The target is the Por secretion system C-terminal sorting domain-containing protein from Maribacter ulvicola.

Target sequence: MLFMVVSVGLYAQDTIHINNLPNDEISGFKLYPNPVIADIVYVTSQHNTLKEVKIYNVFGELVLNEKLTAKAMNISKLSPGVYVVQVTEQGKSITRKLVVK

Starting nanobody, numbered sequentially along the chain: QVQLVESGGGLVQPGGSLRLSCVASGFTSNNEAINWFRQAPGKEREFVAGVNLIIDLTYYADSVKGRFTVSRDDAKNTVYLQMNSLKPEDTGVYYCKRSSFFSSYGLWGQGTQVTVSS

Co-folded model of the target and the binder:
């Protein structure tokens, strides 16, 4: 059992002391421009290998799912709004906010 | 198994305030959105306000913007809807829905009645 130093009668802190590690799993990852005004967003990393790009609206519905071998991704299907972008490259993943204007 | 329980509804005069709570029992994760919907008699459920936990973003329907506020207490697995300046058109059953981004399920609470009337 994880022994958390959680004082009964105190509100729990927002930290799990043992497993609070950074979540950046794709080296050199960039998603730009953000906000994006045009129909193209760039999805890059240090190695720039095949990426699976999934884009969800704020409600959790998948609205775009592409396997990307280039850096440029066409997002013309997306209406203006805020989206969650999940990118997977070589078994590593990263999640970012994307603002489409 | 995760279950959602809404509370805090009631009868209030126009201009009054209520705070709704949506308590989740069981494990929650960062890969979720928690959304409030409401349903007036004879109408479909409509989106009110929500929070996307992945990107830490709150968002609101135009009809409630500036009057309602979503907040959360992660230690209690609770999302709140603070409703101020209430109007008769805010009357309805308020539901919270928890949606997972990486699976095909969503969970609804049983709902809590909000009535805004003189």
């Amino acid at each position: 059992m994880l022994f958390m130093v959680v004082s009964v009668g105190l509100y729990a802190q927002d930290t799990i002391h043992i497993n609070n590690l950074p979540n950046d799993e794709i080296s050199g990852f960039k998603l730009y421009p953000n906000p994006v005004i045009a129909d193209i967003v760039y999805v890059t990393s240090q190695h720039n290998t095949l990426k699976e790009v999934k884009i969800y609206n704020v409600f959790g519905e998948l609205v775009l799912n592409e396997k990307l071998t280039a850096k440029a991704m066409n997002i013309s299907k997306l209406s203006p709004g805020v989206y969650v972008v999940q990118v997977t490259e070589q078994g590593k993943s990263i999640t970012r906010k994307l603002v489409v204007k | 198994q995760v279950q959602l329980v809404e509370s805090g509804g009631g009868l209030v005069q126009p201009g009054g305030s209520l705070r709704l709570s949506c308590v989740a029992s069981g494990f929650t994760s960062n890969n979720e959105a928690i959304n409030w919907f409401r349903q007036a008699p004879g109408k479909e459920r409509e989106f009110v306000a929500g929070v996307n936990l992945i990107i830490d973003l709150t968002y609101y329907a135009d009809s409630v913007k500036g009057r309602f506020t979503v907040s959360r207490d992660d230690a209690k697995n609770t999302v709140y809807l603070q409703m101020n300046s209430l109007k008769p058109e805010d009357t309805g059953v308020y539901y919270c829905k928890r949606s997972s981004f990486f699976s095909s399920y969503g969970l609804w609470g049983q709902g809590t009645q909000v009535t805004v009337s003189s």

All structures and outcomes here are computed predictions, untested by experiment.

The first mutant carries Tyr59Phe in the binder's CDR2, where tyrosine lies against target Val58 and Phe59 and hydrogen-bonds to the Val58 backbone. This form is predicted to grip less tightly than the parent, meaning the best design so far, and is dropped. It has no reliable pose. Since only a hydroxyl is removed, the hydrogen bond probably helps hold the binder in place.

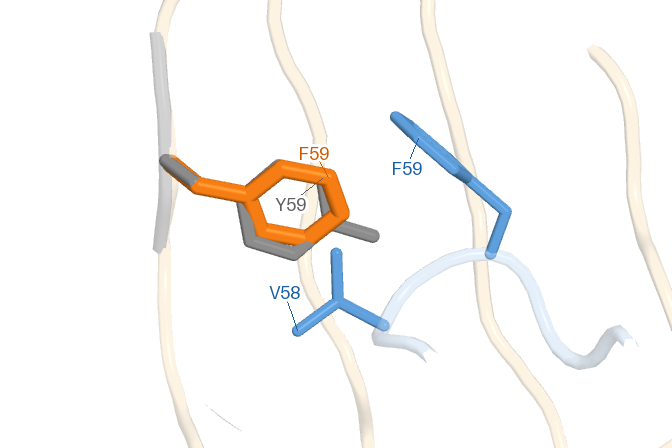
Tyr59Phe on the parent's pose beside target Val58 and Phe59, with the old side chain gray, the new one orange and target residues blue. Only one of the repeated predictions is pictured each time, with dashes for its possible hydrogen bonds; some don't hold up in repeat predictions, and the text doesn't count them.

Asn52Gln/Ile55Val/Phe101Asp changes binder Asn52, which hydrogen-bonds to the target Val58 backbone; Ile55, which meets target Val84 and Lys97; and Phe101, which covers target Tyr56, Gly60 and Val84. The variant loses predicted affinity and is discarded. Its placement is uncertain. A charge on a largely nonpolar patch could be costly, but the three effects cannot be separated.

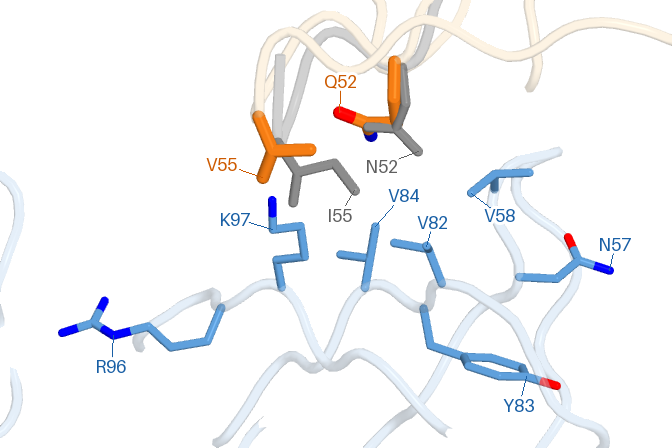
Ile55Val and Asn52Gln on the parent's pose, near target Val58, Val84 and Lys97.

Leu57Arg replaces a CDR2 leucine resting on target Val82. In the prediction this mutant looks like a step backward, so the parent stands. No dependable pose emerges, perhaps because a charged side chain is a poor partner for valine.

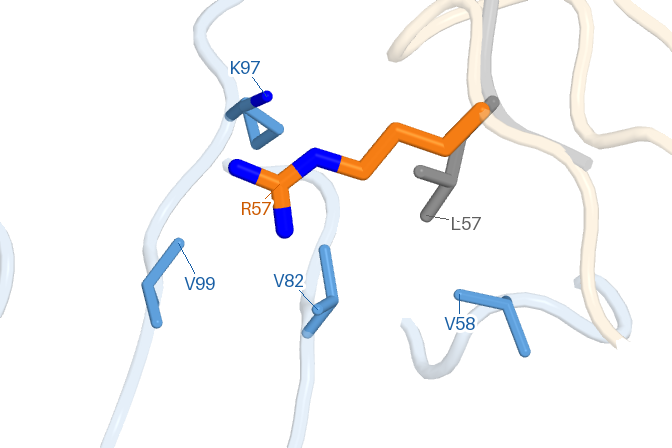
Leu57Arg on the parent's pose, near target Val58, Val82 and Lys97.

Ile55Gln/Tyr59Leu/Phe101Trp alters the binder's isoleucine on target Val84 and Lys97, its tyrosine on target Val58 and Phe59, and its phenylalanine on target Tyr56, Gly60 and Val84. This form is expected to hold the target less tightly and is set aside. It cannot be placed with confidence. Leucine lacks tyrosine's hydrogen-bonding hydroxyl, though the polar glutamine or bulky tryptophan may also contribute.

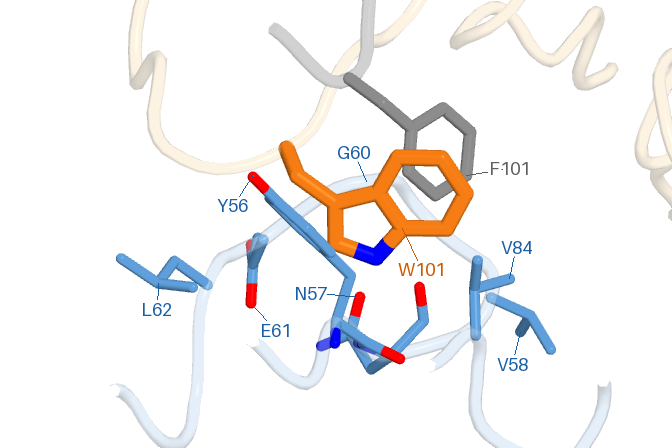
Phe101Trp on the parent's pose, near target Tyr56, Gly60 and Val84.

Asn52Leu removes the CDR2 amide that bonds to the backbone of target Val58. The variant loses computed affinity, leaving the starting design as parent. Its binding geometry is unresolved. Leucine is close to asparagine in size, which suggests that hydrogen bonding matters more here than filling space.

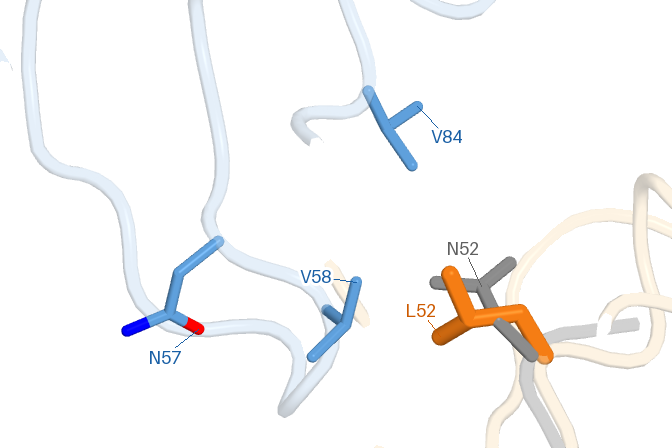
Asn52Leu on the parent's pose, near target Asn57, Val58 and Val84.

Phe101Ile exchanges the CDR3 ring lying across target Tyr56, Gly60 and Val84 for a smaller, branched side chain. As modelled, the mutant looks like an improvement and becomes the parent. The pose shifts: Ile101 keeps target Tyr56 and Gly60, while binder Phe102 takes over target Val84. A compact hydrophobic residue may let the loop settle more comfortably.

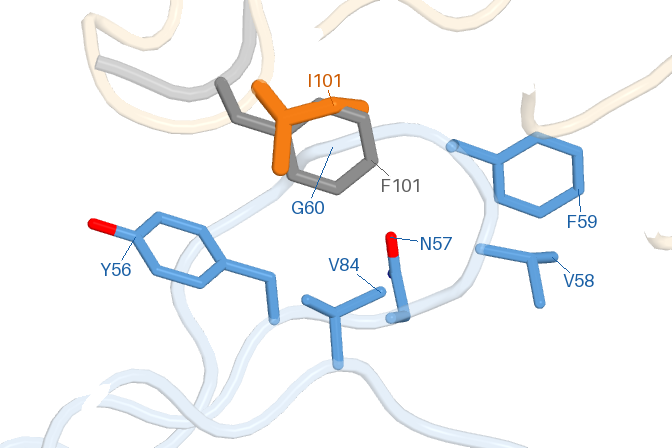
Phe101Ile beside target Tyr56, Gly60 and Val84.

Leu57Tyr/Tyr105Phe changes the binder leucine on target Val82 and a CDR3 tyrosine with no stable contact. This form is predicted to grip more tightly, and both swaps are kept. Tyr57 spans target Val58 and Val82, whereas Phe105 finds no lasting partner. Binder Asn35 gains target Phe59, and binder Phe102 leaves target Val84. A flat ring against the valine surface is a plausible benefit, although neither swap is tested alone.

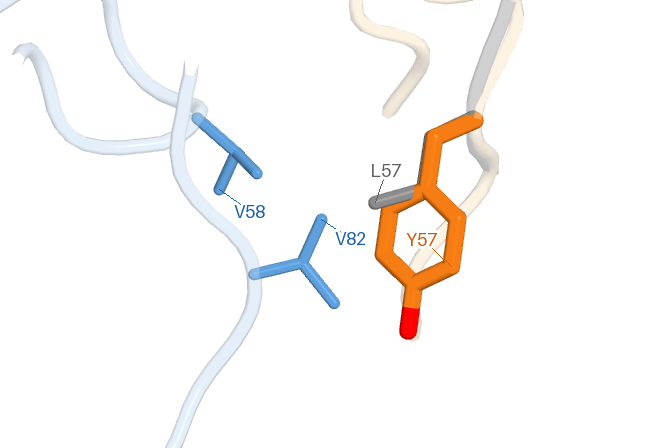
Leu57Tyr near target Val58 and Val82, with the old binder laid onto the new pose.

Ser103Thr adds a methyl group to a CDR3 serine that grazes target Gly60. The variant roughly keeps its predicted affinity and is not adopted. The pose shifts and Thr103 makes no persistent contact, suggesting that the serine's light touch contributes little.

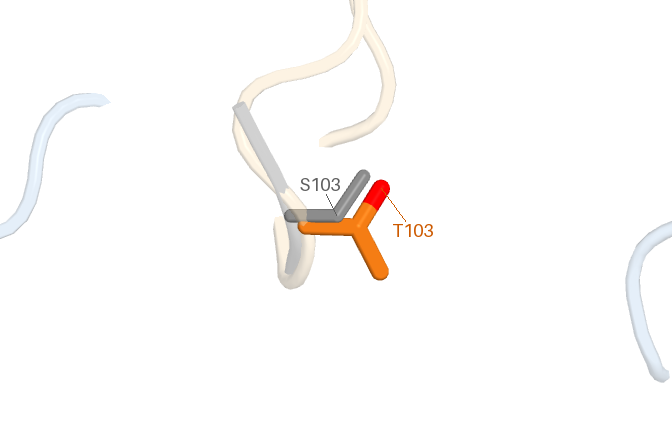
Ser103Thr with the old binder laid onto the new pose and no target residue close enough to draw.

Ser99Tyr/Ile101Phe/Phe102Tyr reworks CDR3, where Ser99 brushes target Phe59, Ile101 sits on target Tyr56 and Gly60, and Phe102 meets target Tyr56 and Gln86. The mutant is a predicted setback and is dropped. In a different pose, Tyr99 lies against target Phe59 and Glu61, Phe101 retains only target Tyr56, and Tyr102 just reaches target Leu21. The combined bulk may prevent the loop from seating as before.

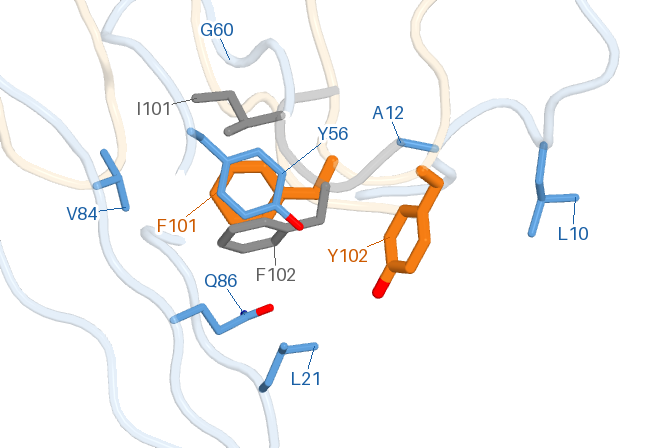
Ile101Phe and Phe102Tyr near target Leu21, Tyr56 and Gln86, with the old binder laid onto the new pose.

Phe27Leu/Ser103Asp changes a CDR1 phenylalanine without a regular partner and the binder serine beside target Gly60. This form has a weaker modelled grip and is rejected. Neither new residue holds a contact, and as the pose shifts, binder Phe102 loses target Tyr56 and Gln86. The aspartate may disturb its neighbor, though an effect of Leu27 cannot be excluded.

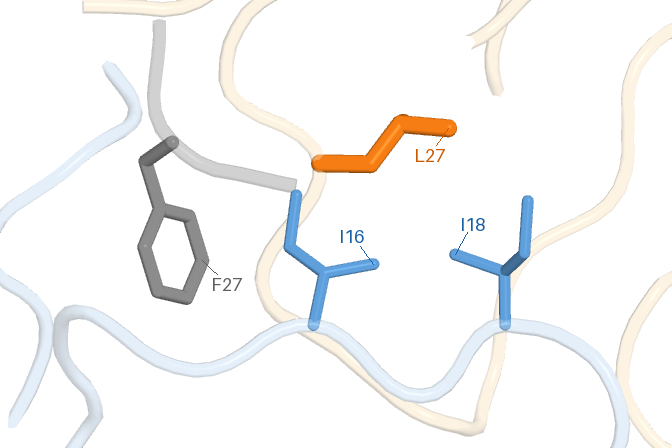
Phe27Leu near target Ile16 and Ile18, with the old binder laid onto the new pose.

Tyr57Phe/Tyr59Arg/Phe102Leu replaces three binder aromatics: Tyr57 on target Val58 and Val82, Tyr59 on target Val58 and Phe59, and Phe102 on target Tyr56 and Gln86. The variant loses a great deal of predicted affinity, and the parent stays. No trustworthy pose remains. Losing Tyr59 and its backbone hydrogen bond is a likely factor, given Tyr59Phe, and the other swaps may add to it.

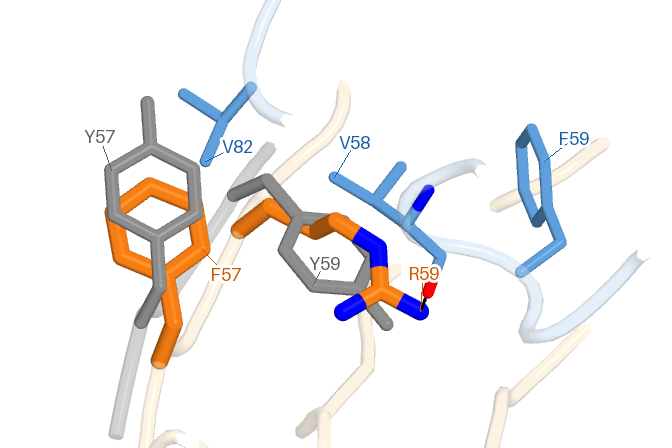
Tyr57Phe and Tyr59Arg near target Val58, Phe59 and Val82.

Asn30Ser/Ala33Ser/Gly106Ser introduces three serines into the binder. Of the old residues, Ala33 lightly touches target Val58 and Phe59, and the others have no stable contact. The mutant looks like an advance in the prediction and becomes the parent. Ser33 hydrogen-bonds to the target Val58 backbone and rests on target Phe59, while Ser30 and Ser106 stay unengaged. A small hydroxyl reaching the backbone could explain the gain, but its share is not isolated.

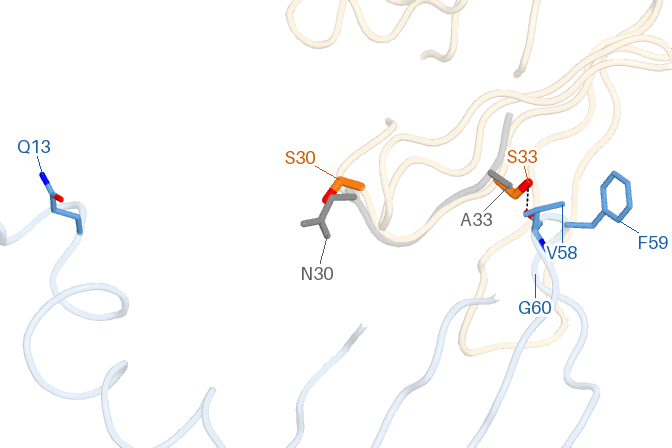
Ala33Ser and Asn30Ser with target Gln13, Val58 and Phe59.

Ile54Ala/Ser99Val/Ser100Ile changes binder residues with only glancing contacts: Ile54 with target Val84 and Thr95, Ser99 with target Phe59, and Ser100 with target Gly60. This form is computed to grip more tightly, and all three swaps carry forward. Ala54 and Val99 remain marginal, but in a shifted pose Ile100 meets target Ile18. CDR1 also engages, with Phe27 on target Ile18 and Thr28 lying against target His17 and bonding backbone to backbone with target Ile16. Together the swaps appear to recruit this target loop, extending the interface.

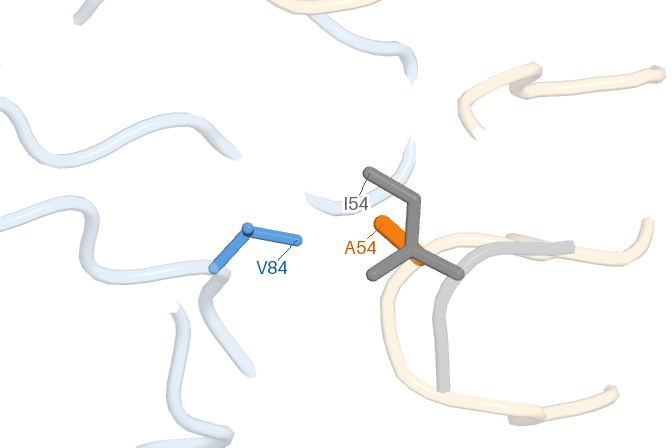
Ile54Ala beside target Val84, with the old binder laid onto the new pose.

Tyr57His shrinks the binder ring spanning target Val58 and Val82. The variant keeps about the same expected affinity, and the parent retains tyrosine. His57 contacts only target Val82, so a ring against that valine may be sufficient.

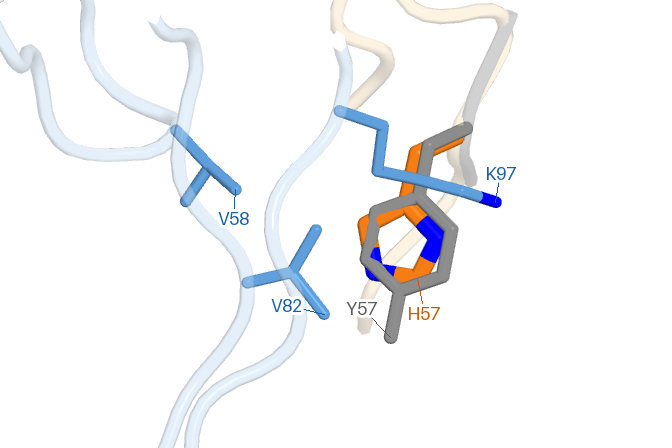
Tyr57His near target Val58, Val82 and Lys97.

Ser29Asp/Ile55Phe alters a CDR1 serine that touches target Ile18 and hydrogen-bonds to its backbone, along with the CDR2 isoleucine on target Val84 and Lys97. As modelled, the mutant is a large step backward and is discarded. The binder sits differently, with Asp29 skimming target Asn20 and Phe55 against target Val84, Arg96 and Lys97. Loss of the serine's bond, the ring's extra bulk, or both may be responsible.

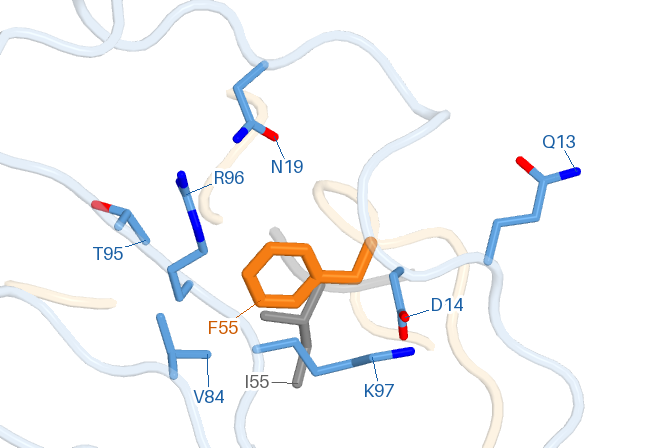
Ile55Phe near target Val84, Arg96 and Lys97, with the old binder laid onto the new pose.

Asn31Tyr enlarges a CDR1 residue in faint contact with target Asn19. This form is predicted to grip about as tightly as the parent and is not kept. Tyr31 hydrogen-bonds to the target Leu21 backbone, but binder Phe27 and Phe105 both lose their contact with target Ile18. The gain and losses may cancel.

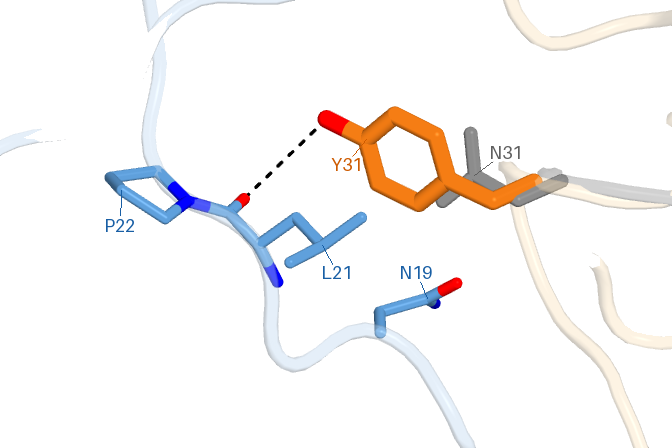
Asn31Tyr near target Asn19, Leu21 and Pro22.

Gly26Val/Asn31Leu/Asn52Met changes binder Gly26, which grazes target Asp14, Thr15 and Ile16; Asn31, which brushes target Asn19; and Asn52, which bonds to the target Val58 backbone. The variant's predicted affinity falls sharply, and the parent stands. Val26 holds no contact, Leu31 meets target Leu21, and Met52 lies on target Val58 and Val84 without the hydrogen bond. The pose shifts, and binder Thr28 loses target His17 and its backbone bonds to target Ile16 and Ile18. The new nonpolar contacts apparently cannot replace the lost hydrogen bonds.

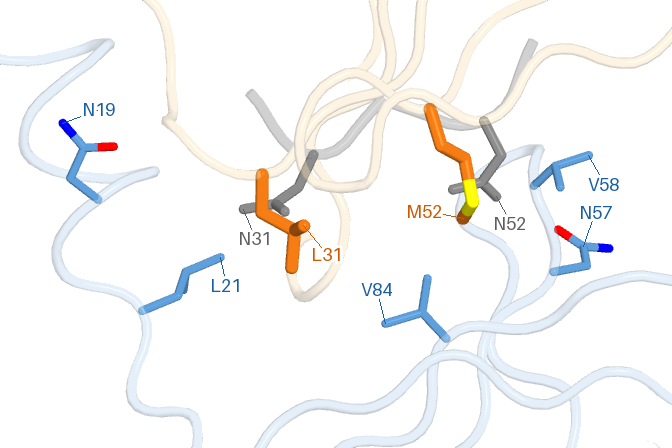
Asn52Met and Asn31Leu near target Asn19, Leu21, Val58 and Val84.

The best design overall is Asn30Ser/Ala33Ser/Ile54Ala/Leu57Tyr/Ser99Val/Ser100Ile/Phe101Ile/Tyr105Phe/Gly106Ser. It has a confidently modelled interface and is predicted to bind far better than the starting nanobody.

Final sequence: QVQLVESGGGLVQPGGSLRLSCVASGFTSSNESINWFRQAPGKEREFVAGVNLAIDYTYYADSVKGRFTVSRDDAKNTVYLQMNSLKPEDTGVYYCKRVIIFSSFSLWGQGTQVTVSS

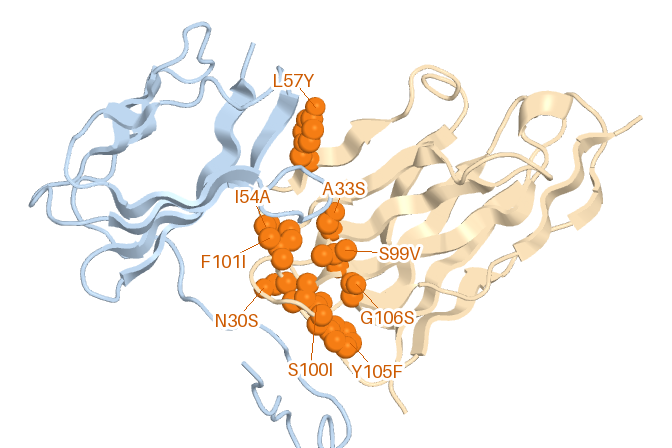
The final complex, with the target pale blue, the binder pale orange and side chains that differ from the start as orange spheres.

The predictions favor a binder that surrounds target Val58 and Phe59 with hydrogen bonds and close packing. Binder Ser33, Asn52 and Tyr59 all bond to the target Val58 backbone, and single swaps support keeping the Asn52 amide and the Tyr59 hydroxyl. Binder Asn35 and framework Phe47 help enclose target Phe59. Nearby, the favored binder side chains are a tyrosine or histidine ring at 57 against target Val82, isoleucine at 55 on target Val84 and Lys97, a compact hydrophobic residue at 101 on target Tyr56 and Gly60, and phenylalanine at 102 across target Tyr56, Val84 and Gln86.

They also favor engaging the target loop from Ile16 to Ile18, through hydrogen bonds from the binder's Thr28 backbone and Ser29 and through nonpolar cover of target Ile18 by binder Phe27, Ile100 and Phe105. They disfavor trading hydrogen bonds to the target backbone for nonpolar side chains, and placing arginine at binder position 57. Less certainly, since these swaps come only in combinations, they argue against charges at binder positions 29, 59, 101 and 103 and large rings at 55 and 99.